# Side-chain swaps in a minibinder against a Deinococcus TPM domain protein

The target is a TPM domain-containing protein from Deinococcus, and the sequence here may be one domain of it. The site consists mostly of loops, with an aromatic patch bordered by polar and charged side chains.

Target sequence: MGTLSFRFQLIPALTLTAALSSAASAAPVGYDQVLDAIGVAQRRVLLYTPALTDPGLTGALREAVLDTARETPVYVLTVPFFSYKPESGVNTLALVGALVHEAQVDSRLAVLIVDDHVFVSKTLGRVPRPSDIEYLPGKVNTYLNWYKTALGSARRVSRLDAVQRIKEMAK

Starting binder, 66 residues in three helices: GFESDEDRERFARRAREYLAQAAAASARRGLSDQEVVDFFLDLSSDILDDDEIRVVRRVAREALRQ

Backbone model:
Amino acid sequence: MGTLSFRFQLIPALTLTAALSSAASAAPVGYDQVLDAIGVAQRRVLLYTPALTDPGLTGALREAVLDTARETPVYVLTVPFFSYKPESGVNTLALVGALVHEAQVDSRLAVLIVDDHVFVSKTLGRVPRPSDIEYLPGKVNTYLNWYKTALGSARRVSRLDAVQRIKEMAK
Amino acid sequence: GFESDEDRERFARRAREYLAQAAAASARRGLSDQEVVDFFLDLSSDILDDDEIRVVRRVAREALRQ
């Protein structure tokens, strides 16, 4: 009886492990499922990726921006620099009305929020058709708060900025 | 690849500007210059061609000497 204090402390650790396992039991999801979620979004689409050079994801975001029946705001946040690559989708998205920002974010982990659903991936946005996407149930408020904080230090990419960059890349 | 030396130097200038800004922002979070450079090089490996990577590595080495 006297040496079971570890077992009592393990119960809180098992509870924490169950909470972490609940976060770690986040379900793998397919790339096409993620694009479909964007296509039916009703409230919001927020993407953080260090760079957006995946044409499939750019296309899905563009369709969401252009869907005037839903009027769903589409946010795209990246780190600076890679938007000068011709493969980057951020300038064309800014042109069609996406809310595009750049900030010094030091996370490799891409985050996509669609309505109340959170998806994470180390490669989403940078590489085409990533296979490492996970759905995180119950995390929307946590990641919305993170995103809003990141936006507080972000610089907006205006339509004029986008036009200037596109002209510079085309010369 | 680069079409001209002017294009290469403009690209290098943008990389230097990015690293300077990233280092300043990351210092408040306790990240070292090496960690900032490693993050940038990792992203670059997915996105940039060989000529561009060569320039970014040179710029990164120069940034770490300061």

Binder helix 1 lies against the target's Phe81 and Gln104, while helix 2 covers the target's Phe82, Arg108 and Arg126. Structures and outcomes alike are computed, so every verdict rests on a prediction rather than an assay. Each mutant is made from, and compared with, the best design so far, called the parent.

## Mutant 1: L31K and I47V

Binder Leu31, in the loop after helix 1, rests against target Asp106. Binder Ile47, in helix 2, touches target Phe82 and Lys85. Against the target, L31K with I47V makes for a far better predicted binder.

Lys31 forms a salt bridge with Asp106, a natural partner for its positive charge. Val47 keeps the old contacts and adds target Arg126, and binder Asp46 settles against target Arg126 and Val127. Either swap could be responsible, and both carry forward in the new parent.

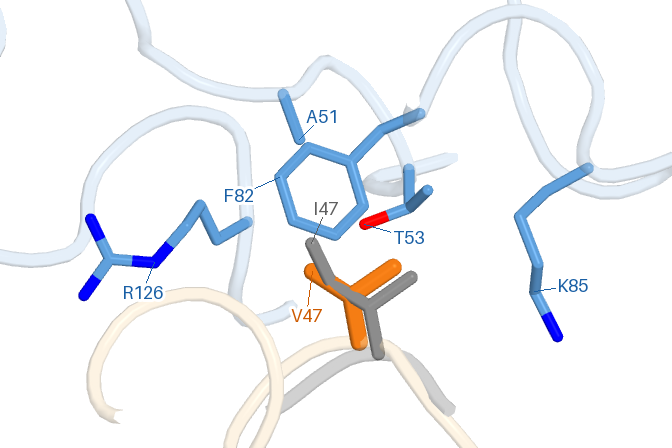
I47V beside target Phe82, Lys85 and Arg126, with the old side chain gray, the new one orange and target residues blue. The close-ups each come from a single predicted structure, whose polar contacts are dashed; the text goes by what most predictions agree on, which may be fewer bonds.

## Mutant 2: F39Y

Binder Phe39, in helix 2, lies along target Asp106, Ser107 and Arg108. The predicted effect of F39Y on binding is strongly detrimental.

Tyr39 hydrogen-bonds to target Tyr48 and the backbone of target Val105 and Ser107. These bonds may not repay the cost of stripping water from the hydroxyl and fitting it in. The parent keeps Phe39.

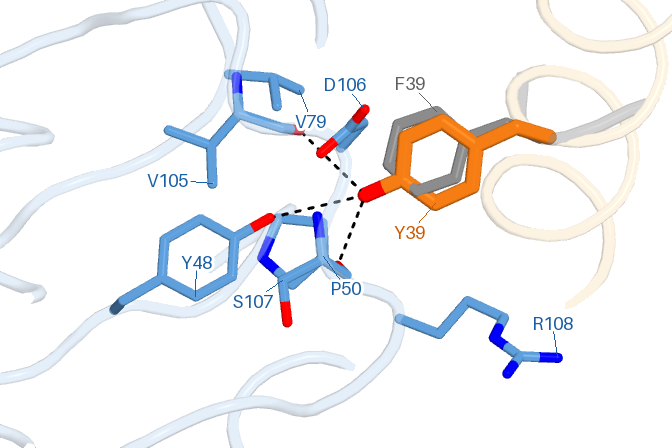
F39Y with target Tyr48 and the loop from Val105 to Arg108.

## Mutant 3: L43Q

Binder Leu43, in helix 2, sits among target Pro50, Phe82 and Arg126. L43Q is likely a large setback for predicted binding.

Gln43 still touches Pro50 and Phe82 and hydrogen-bonds to Arg126, but binder Arg29 loses its bond to the backbone of target Gln104. A polar amide probably suits the proline and phenyl rings poorly. The swap is dropped.

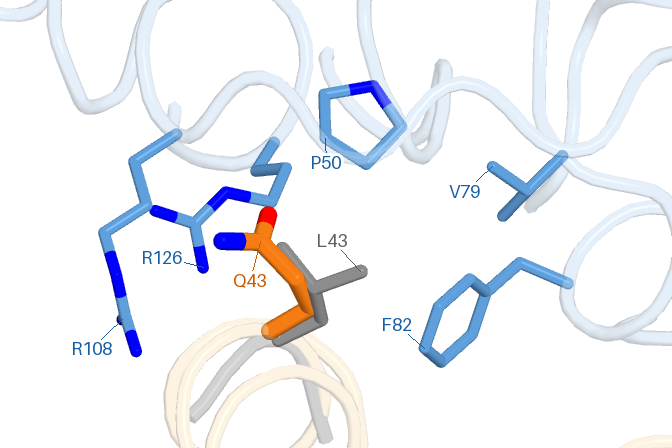
L43Q among target Pro50, Phe82 and Arg126.

## Mutant 4: A22L and R29A

In binder helix 1, Ala22 grazes target Gln104, while Arg29 hydrogen-bonds to that residue's backbone and forms a salt bridge with target Asp106. The way I see it, A22L with R29A is a loss for modelled binding.

Leu22 gains no real contact, Ala29 has no lasting partner, and binder Phe40 slips off target Phe82. Losing the arginine's polar links is the likeliest cause, though neither swap is tested alone. The parent stands.

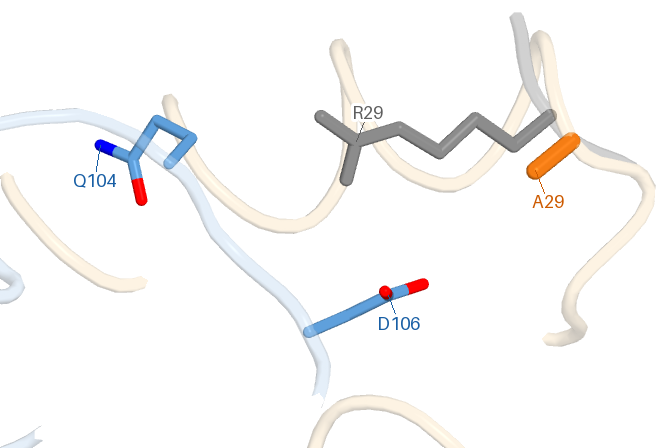
R29A near target Gln104 and Asp106.

## Mutant 5: F39I

This swap puts a branched aliphatic side chain where binder Phe39 meets target Asp106, Ser107 and Arg108. Status of F39I: computed affinity greatly diminished versus the parent.

Ile39 touches Asp106 and Arg108 but loses Ser107. Together with F39Y, this suggests that the target loop prefers a flat ring without a polar tip. Phe39 stays.

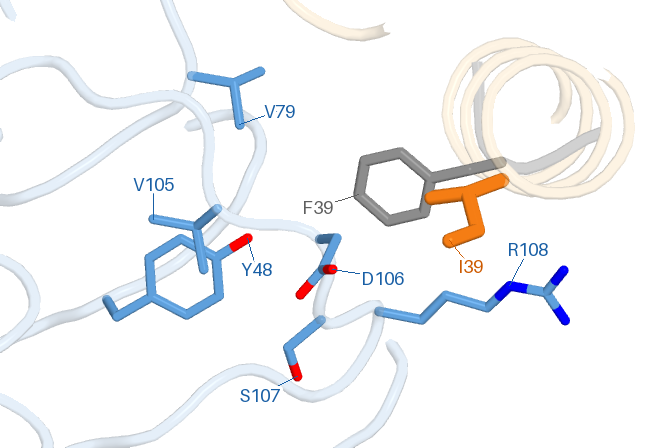
F39I beside target Asp106, Ser107 and Arg108.

## Mutant 6: D38S

Binder Asp38, in helix 2, only brushes target Arg108. Against the target, D38S makes for an essentially unchanged binder in the prediction.

Ser38 hydrogen-bonds to Arg108, while binder Asp42 stops resting against that arginine. The two changes may offset each other, and the parent is kept.

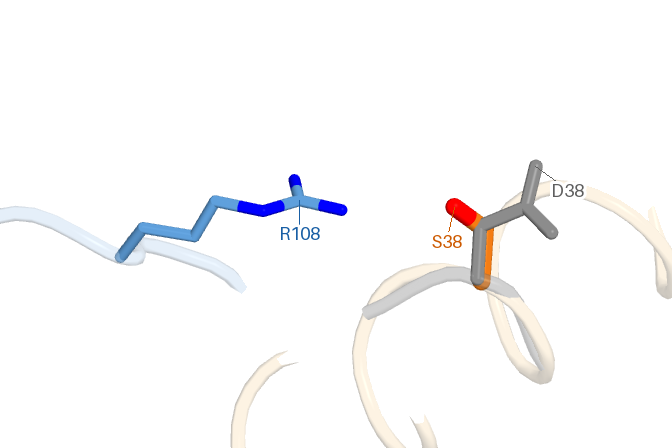
D38S next to target Arg108.

## Mutant 7: L43V

This swap shortens binder Leu43, which contacts target Pro50, Phe82 and Arg126. The effect of L43V on modelled binding is favorable.

Val43 keeps those partners. Binder Phe39 now reaches target Pro50 and Val79, and binder Asp42 gains a salt bridge with Arg126. A smaller side chain that, unlike glutamine, stays nonpolar may let helix 2 seat more closely. This mutant becomes the parent.

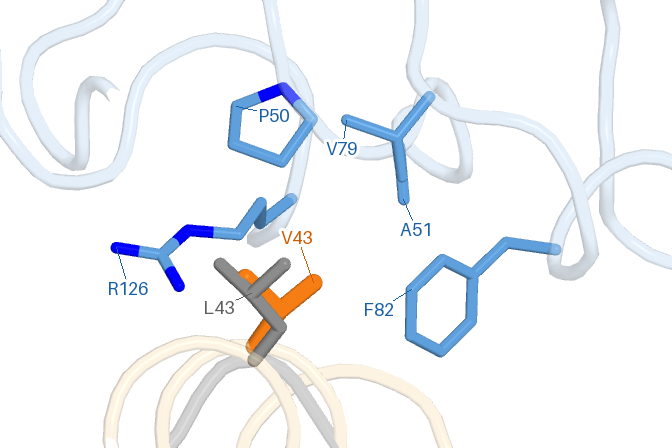
L43V with target Pro50, Val79, Phe82 and Arg126.

## Mutant 8: R14N and Y18H

In helix 1, binder Arg14 leans on target Phe81 and Tyr84 and pairs with target Glu168. Binder Tyr18 covers target Val79, Pro80, Phe81 and Gln104. R14N with Y18H is likely a setback for computed binding.

Both new residues touch only Phe81, and the salt bridge is gone. The smaller side chains probably leave too much surface uncovered, though their shares cannot be separated. Neither is kept.

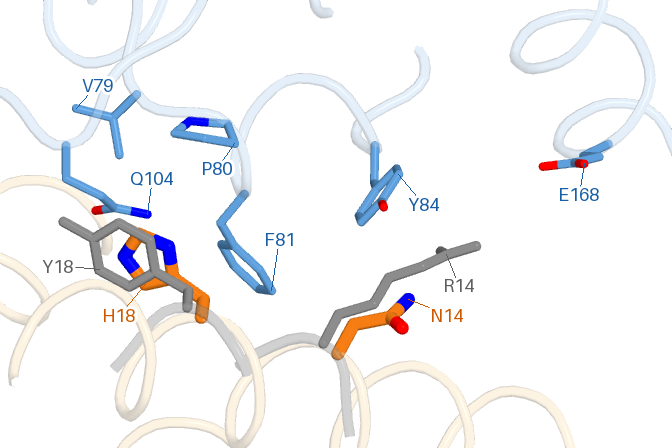
R14N and Y18H with target Val79, Pro80, Phe81, Tyr84, Gln104 and Glu168.

## Mutant 9: D7Q and A23S

Binder Asp7 and Ala23, both in helix 1, have no lasting contact with the target. As I read the prediction, D7Q with A23S is a non-event for binding.

Gln7 just skims target Lys171, and Ser23 finds no partner. Both seem too peripheral to matter, and the parent stays.

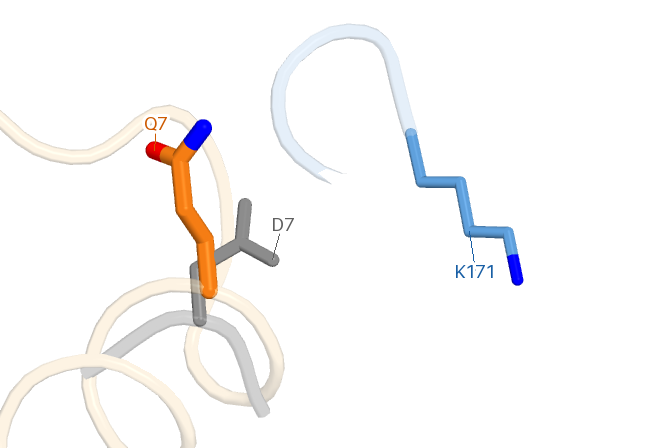
D7Q near target Lys171.

## Mutant 10: F40Y

Binder Phe40, in helix 2, nestles against target Phe81 and Phe82. Status of F40Y: predicted affinity sharply diminished versus the parent.

Tyr40 keeps those contacts, adds target Val79 and hydrogen-bonds to target Gln104, while binder Tyr18 loses its contact with Gln104. The hydroxyl may crowd its neighbor or be costly to bury among aromatic rings. Phe40 is retained.

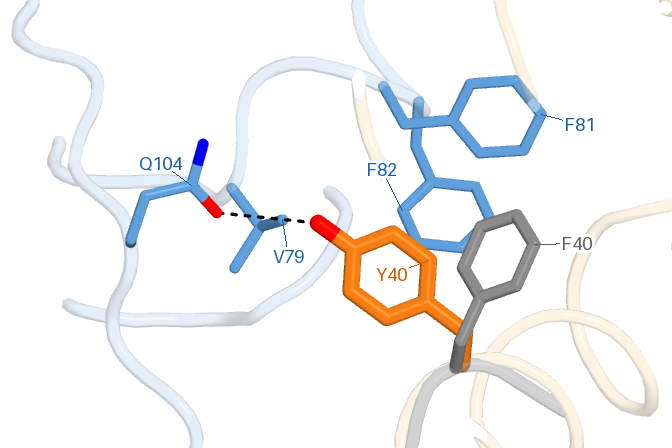
F40Y among target Val79, Phe81, Phe82 and Gln104.

## Mutant 11: A15I

Binder Ala15, in helix 1, touches target Phe81. Against the target, A15I is expected to make for about as good a binder as the parent.

Ile15 still meets Phe81. Binder Tyr18 and Ser26 gain hydrogen bonds to target Gln104 and Asp106 respectively, and binder Ala22 closes on Gln104. However, binder Arg14 loses target Phe81 and Glu168, and binder Glu52 no longer lies against target Lys85. The extra bulk appears to trade some contacts for others, and the swap is not kept.

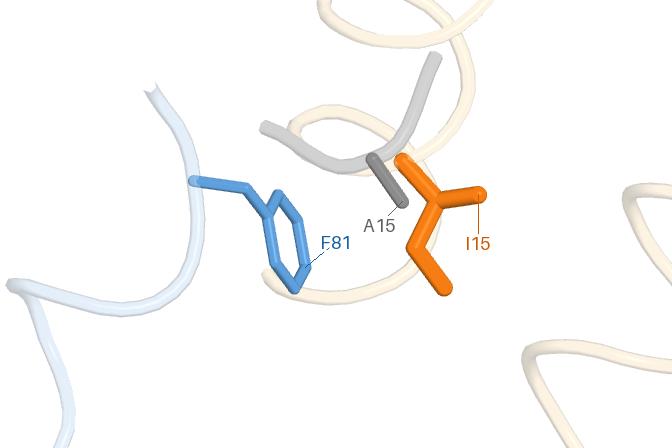
A15I against target Phe81.

## Mutant 12: D7Q

Binder Asp7, which has no stable target partner, is now swapped alone. The computed effect of D7Q on binding is neutral.

Gln7 again only grazes target Lys171, so the earlier result with A23S probably hides no opposing effects. The parent is unchanged.

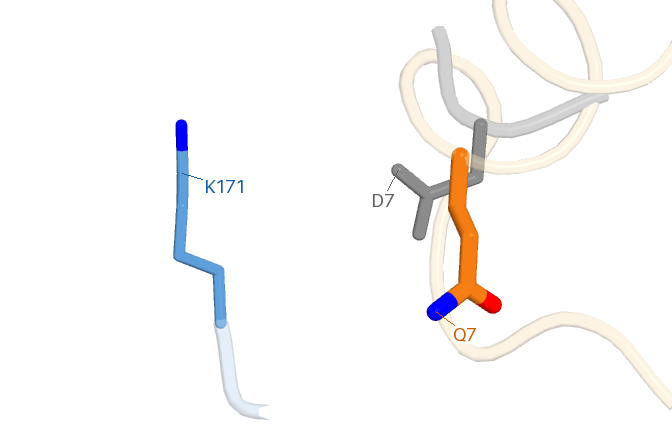
D7Q with target Lys171.

## Mutant 13: R28K

Binder Arg28, late in helix 1, does not engage the target. R28K is likely a wash for predicted binding.

Lys28 also stays clear of the target and preserves the charge, which presumably explains the result. Arg28 remains.

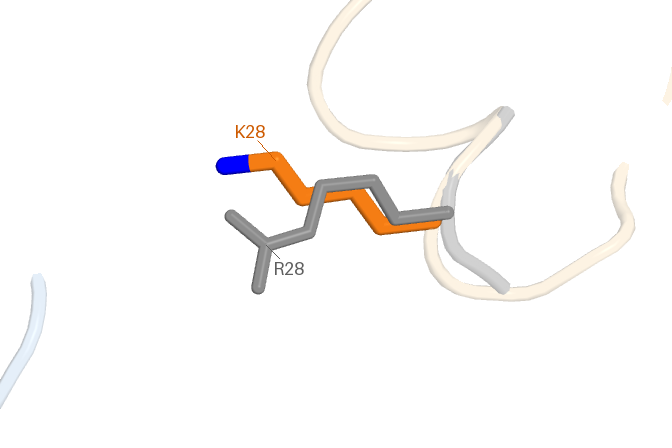
R28K, with no target residue close enough to draw.

## Mutant 14: R10N and V43H

In the parent, binder Arg10 of helix 1 lightly touches target Glu168, and binder Val43 fits against target Pro50, Phe82 and Arg126. The way I see it, R10N with V43H is a heavy loss for predicted binding.

Asn10 has no lasting contact. His43 makes a backbone hydrogen bond with Arg126 but leaves Phe82. Binder Phe40 also loses Phe82, and binder Phe39 loses target Pro50 and Val79. A bulky, polar ring may wedge helix 2 away, consistent with the other swaps at position 43, although R10N could contribute. Both are dropped.

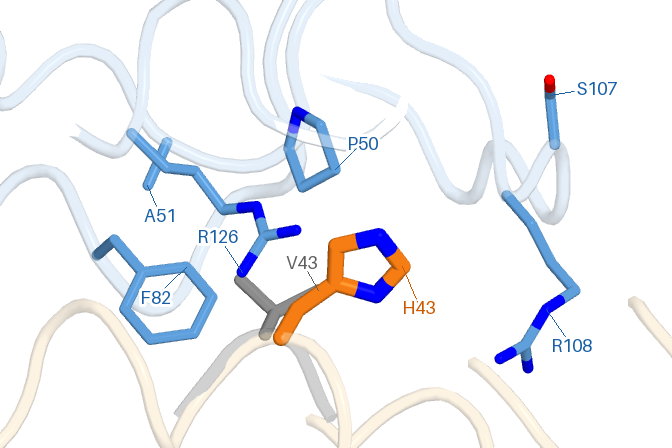
V43H among target Pro50, Phe82, Arg108 and Arg126.

## Mutant 15: R13Q and A60S

Binder Arg13 in helix 1 and Ala60 in helix 3 both lie outside the interface. Status of R13Q with A60S: modelled affinity roughly retained from the parent.

Neither new residue engages the target, which is probably why little changes. The parent stands.

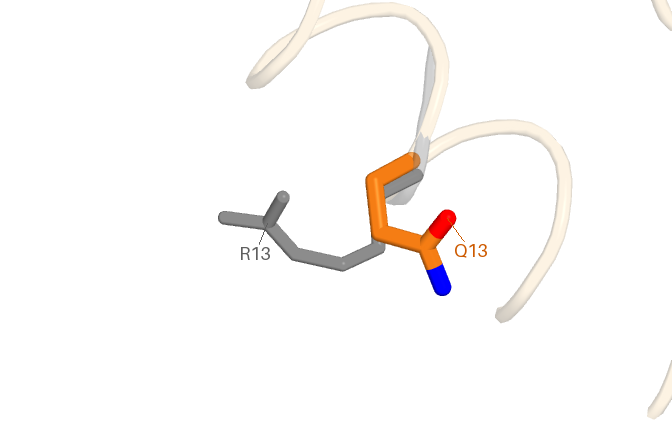
R13Q, with no target residue within drawing range.

## Mutant 16: E3K and A23S

Binder Glu3, in the N-terminal loop, and Ala23, in helix 1, have no persistent target partners. Against the target, E3K with A23S makes for a binder of about the same predicted strength.

Lys3 hydrogen-bonds to the backbone of target Met169 and Lys171, while binder Asp42 eases off target Arg108. Bonds between chain ends may be too exposed and mobile to add much. Neither swap is kept.

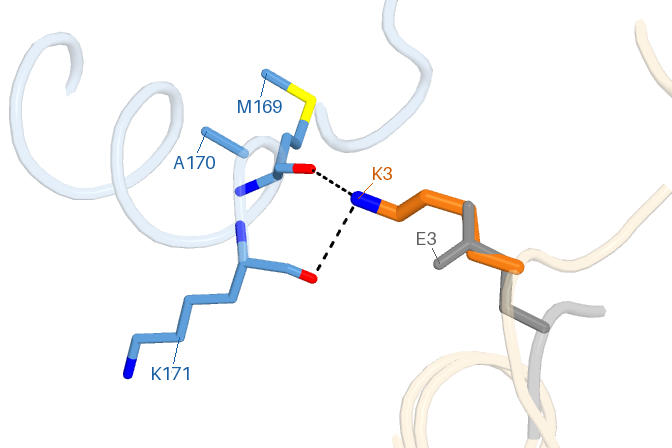
E3K near target Met169, Ala170 and Lys171.

## The resulting design: L31K, L43V and I47V

The best design is mutant 7. It is predicted to bind far better than the start, and its interface is modelled with confidence.

Final sequence: GFESDEDRERFARRAREYLAQAAAASARRGKSDQEVVDFFLDVSSDVLDDDEIRVVRRVAREALRQ

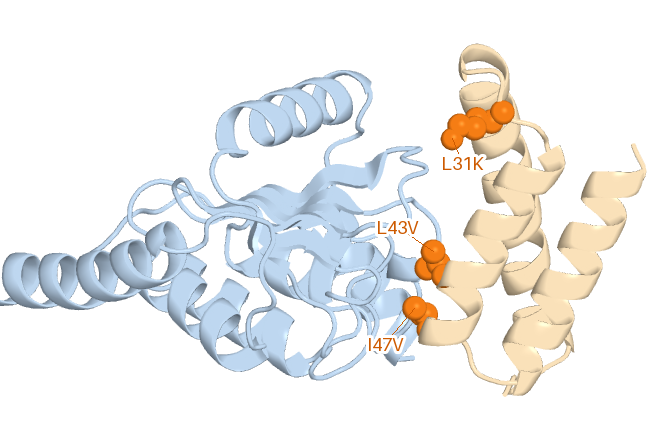
The final complex, with the target pale blue, the binder pale orange and the side chains from L31K, L43V and I47V as orange spheres.

## What this target wants from a binder

The predictions favor a snug, nonpolar face on binder helix 2, covering target Pro50, Val79, Phe81 and Phe82. Phenylalanine does best of the residues tried at binder positions 39 and 40, and valine beats leucine at 43. Binder Val47 beside this patch and Lys31 opposite target Asp106 are favored as a pair.

On binder helix 1, the predictions favor long or aromatic side chains: Arg14 and Tyr18 around target Phe81, and Arg29 reaching target Gln104 and Asp106. That evidence comes from double swaps. Binder Asp42 and Asp46 pair with target Arg126, and binder Glu52 with target Lys85, though none is tested directly.

The swaps to avoid are tyrosine at binder position 39 or 40, isoleucine at 39, and glutamine or probably histidine at 43. Several of these add hydrogen bonds yet sharply lower predicted binding, so fit appears to matter more in this core. The swaps tried at binder positions 3, 7, 13, 15, 23, 28, 38 and 60 make little predicted difference.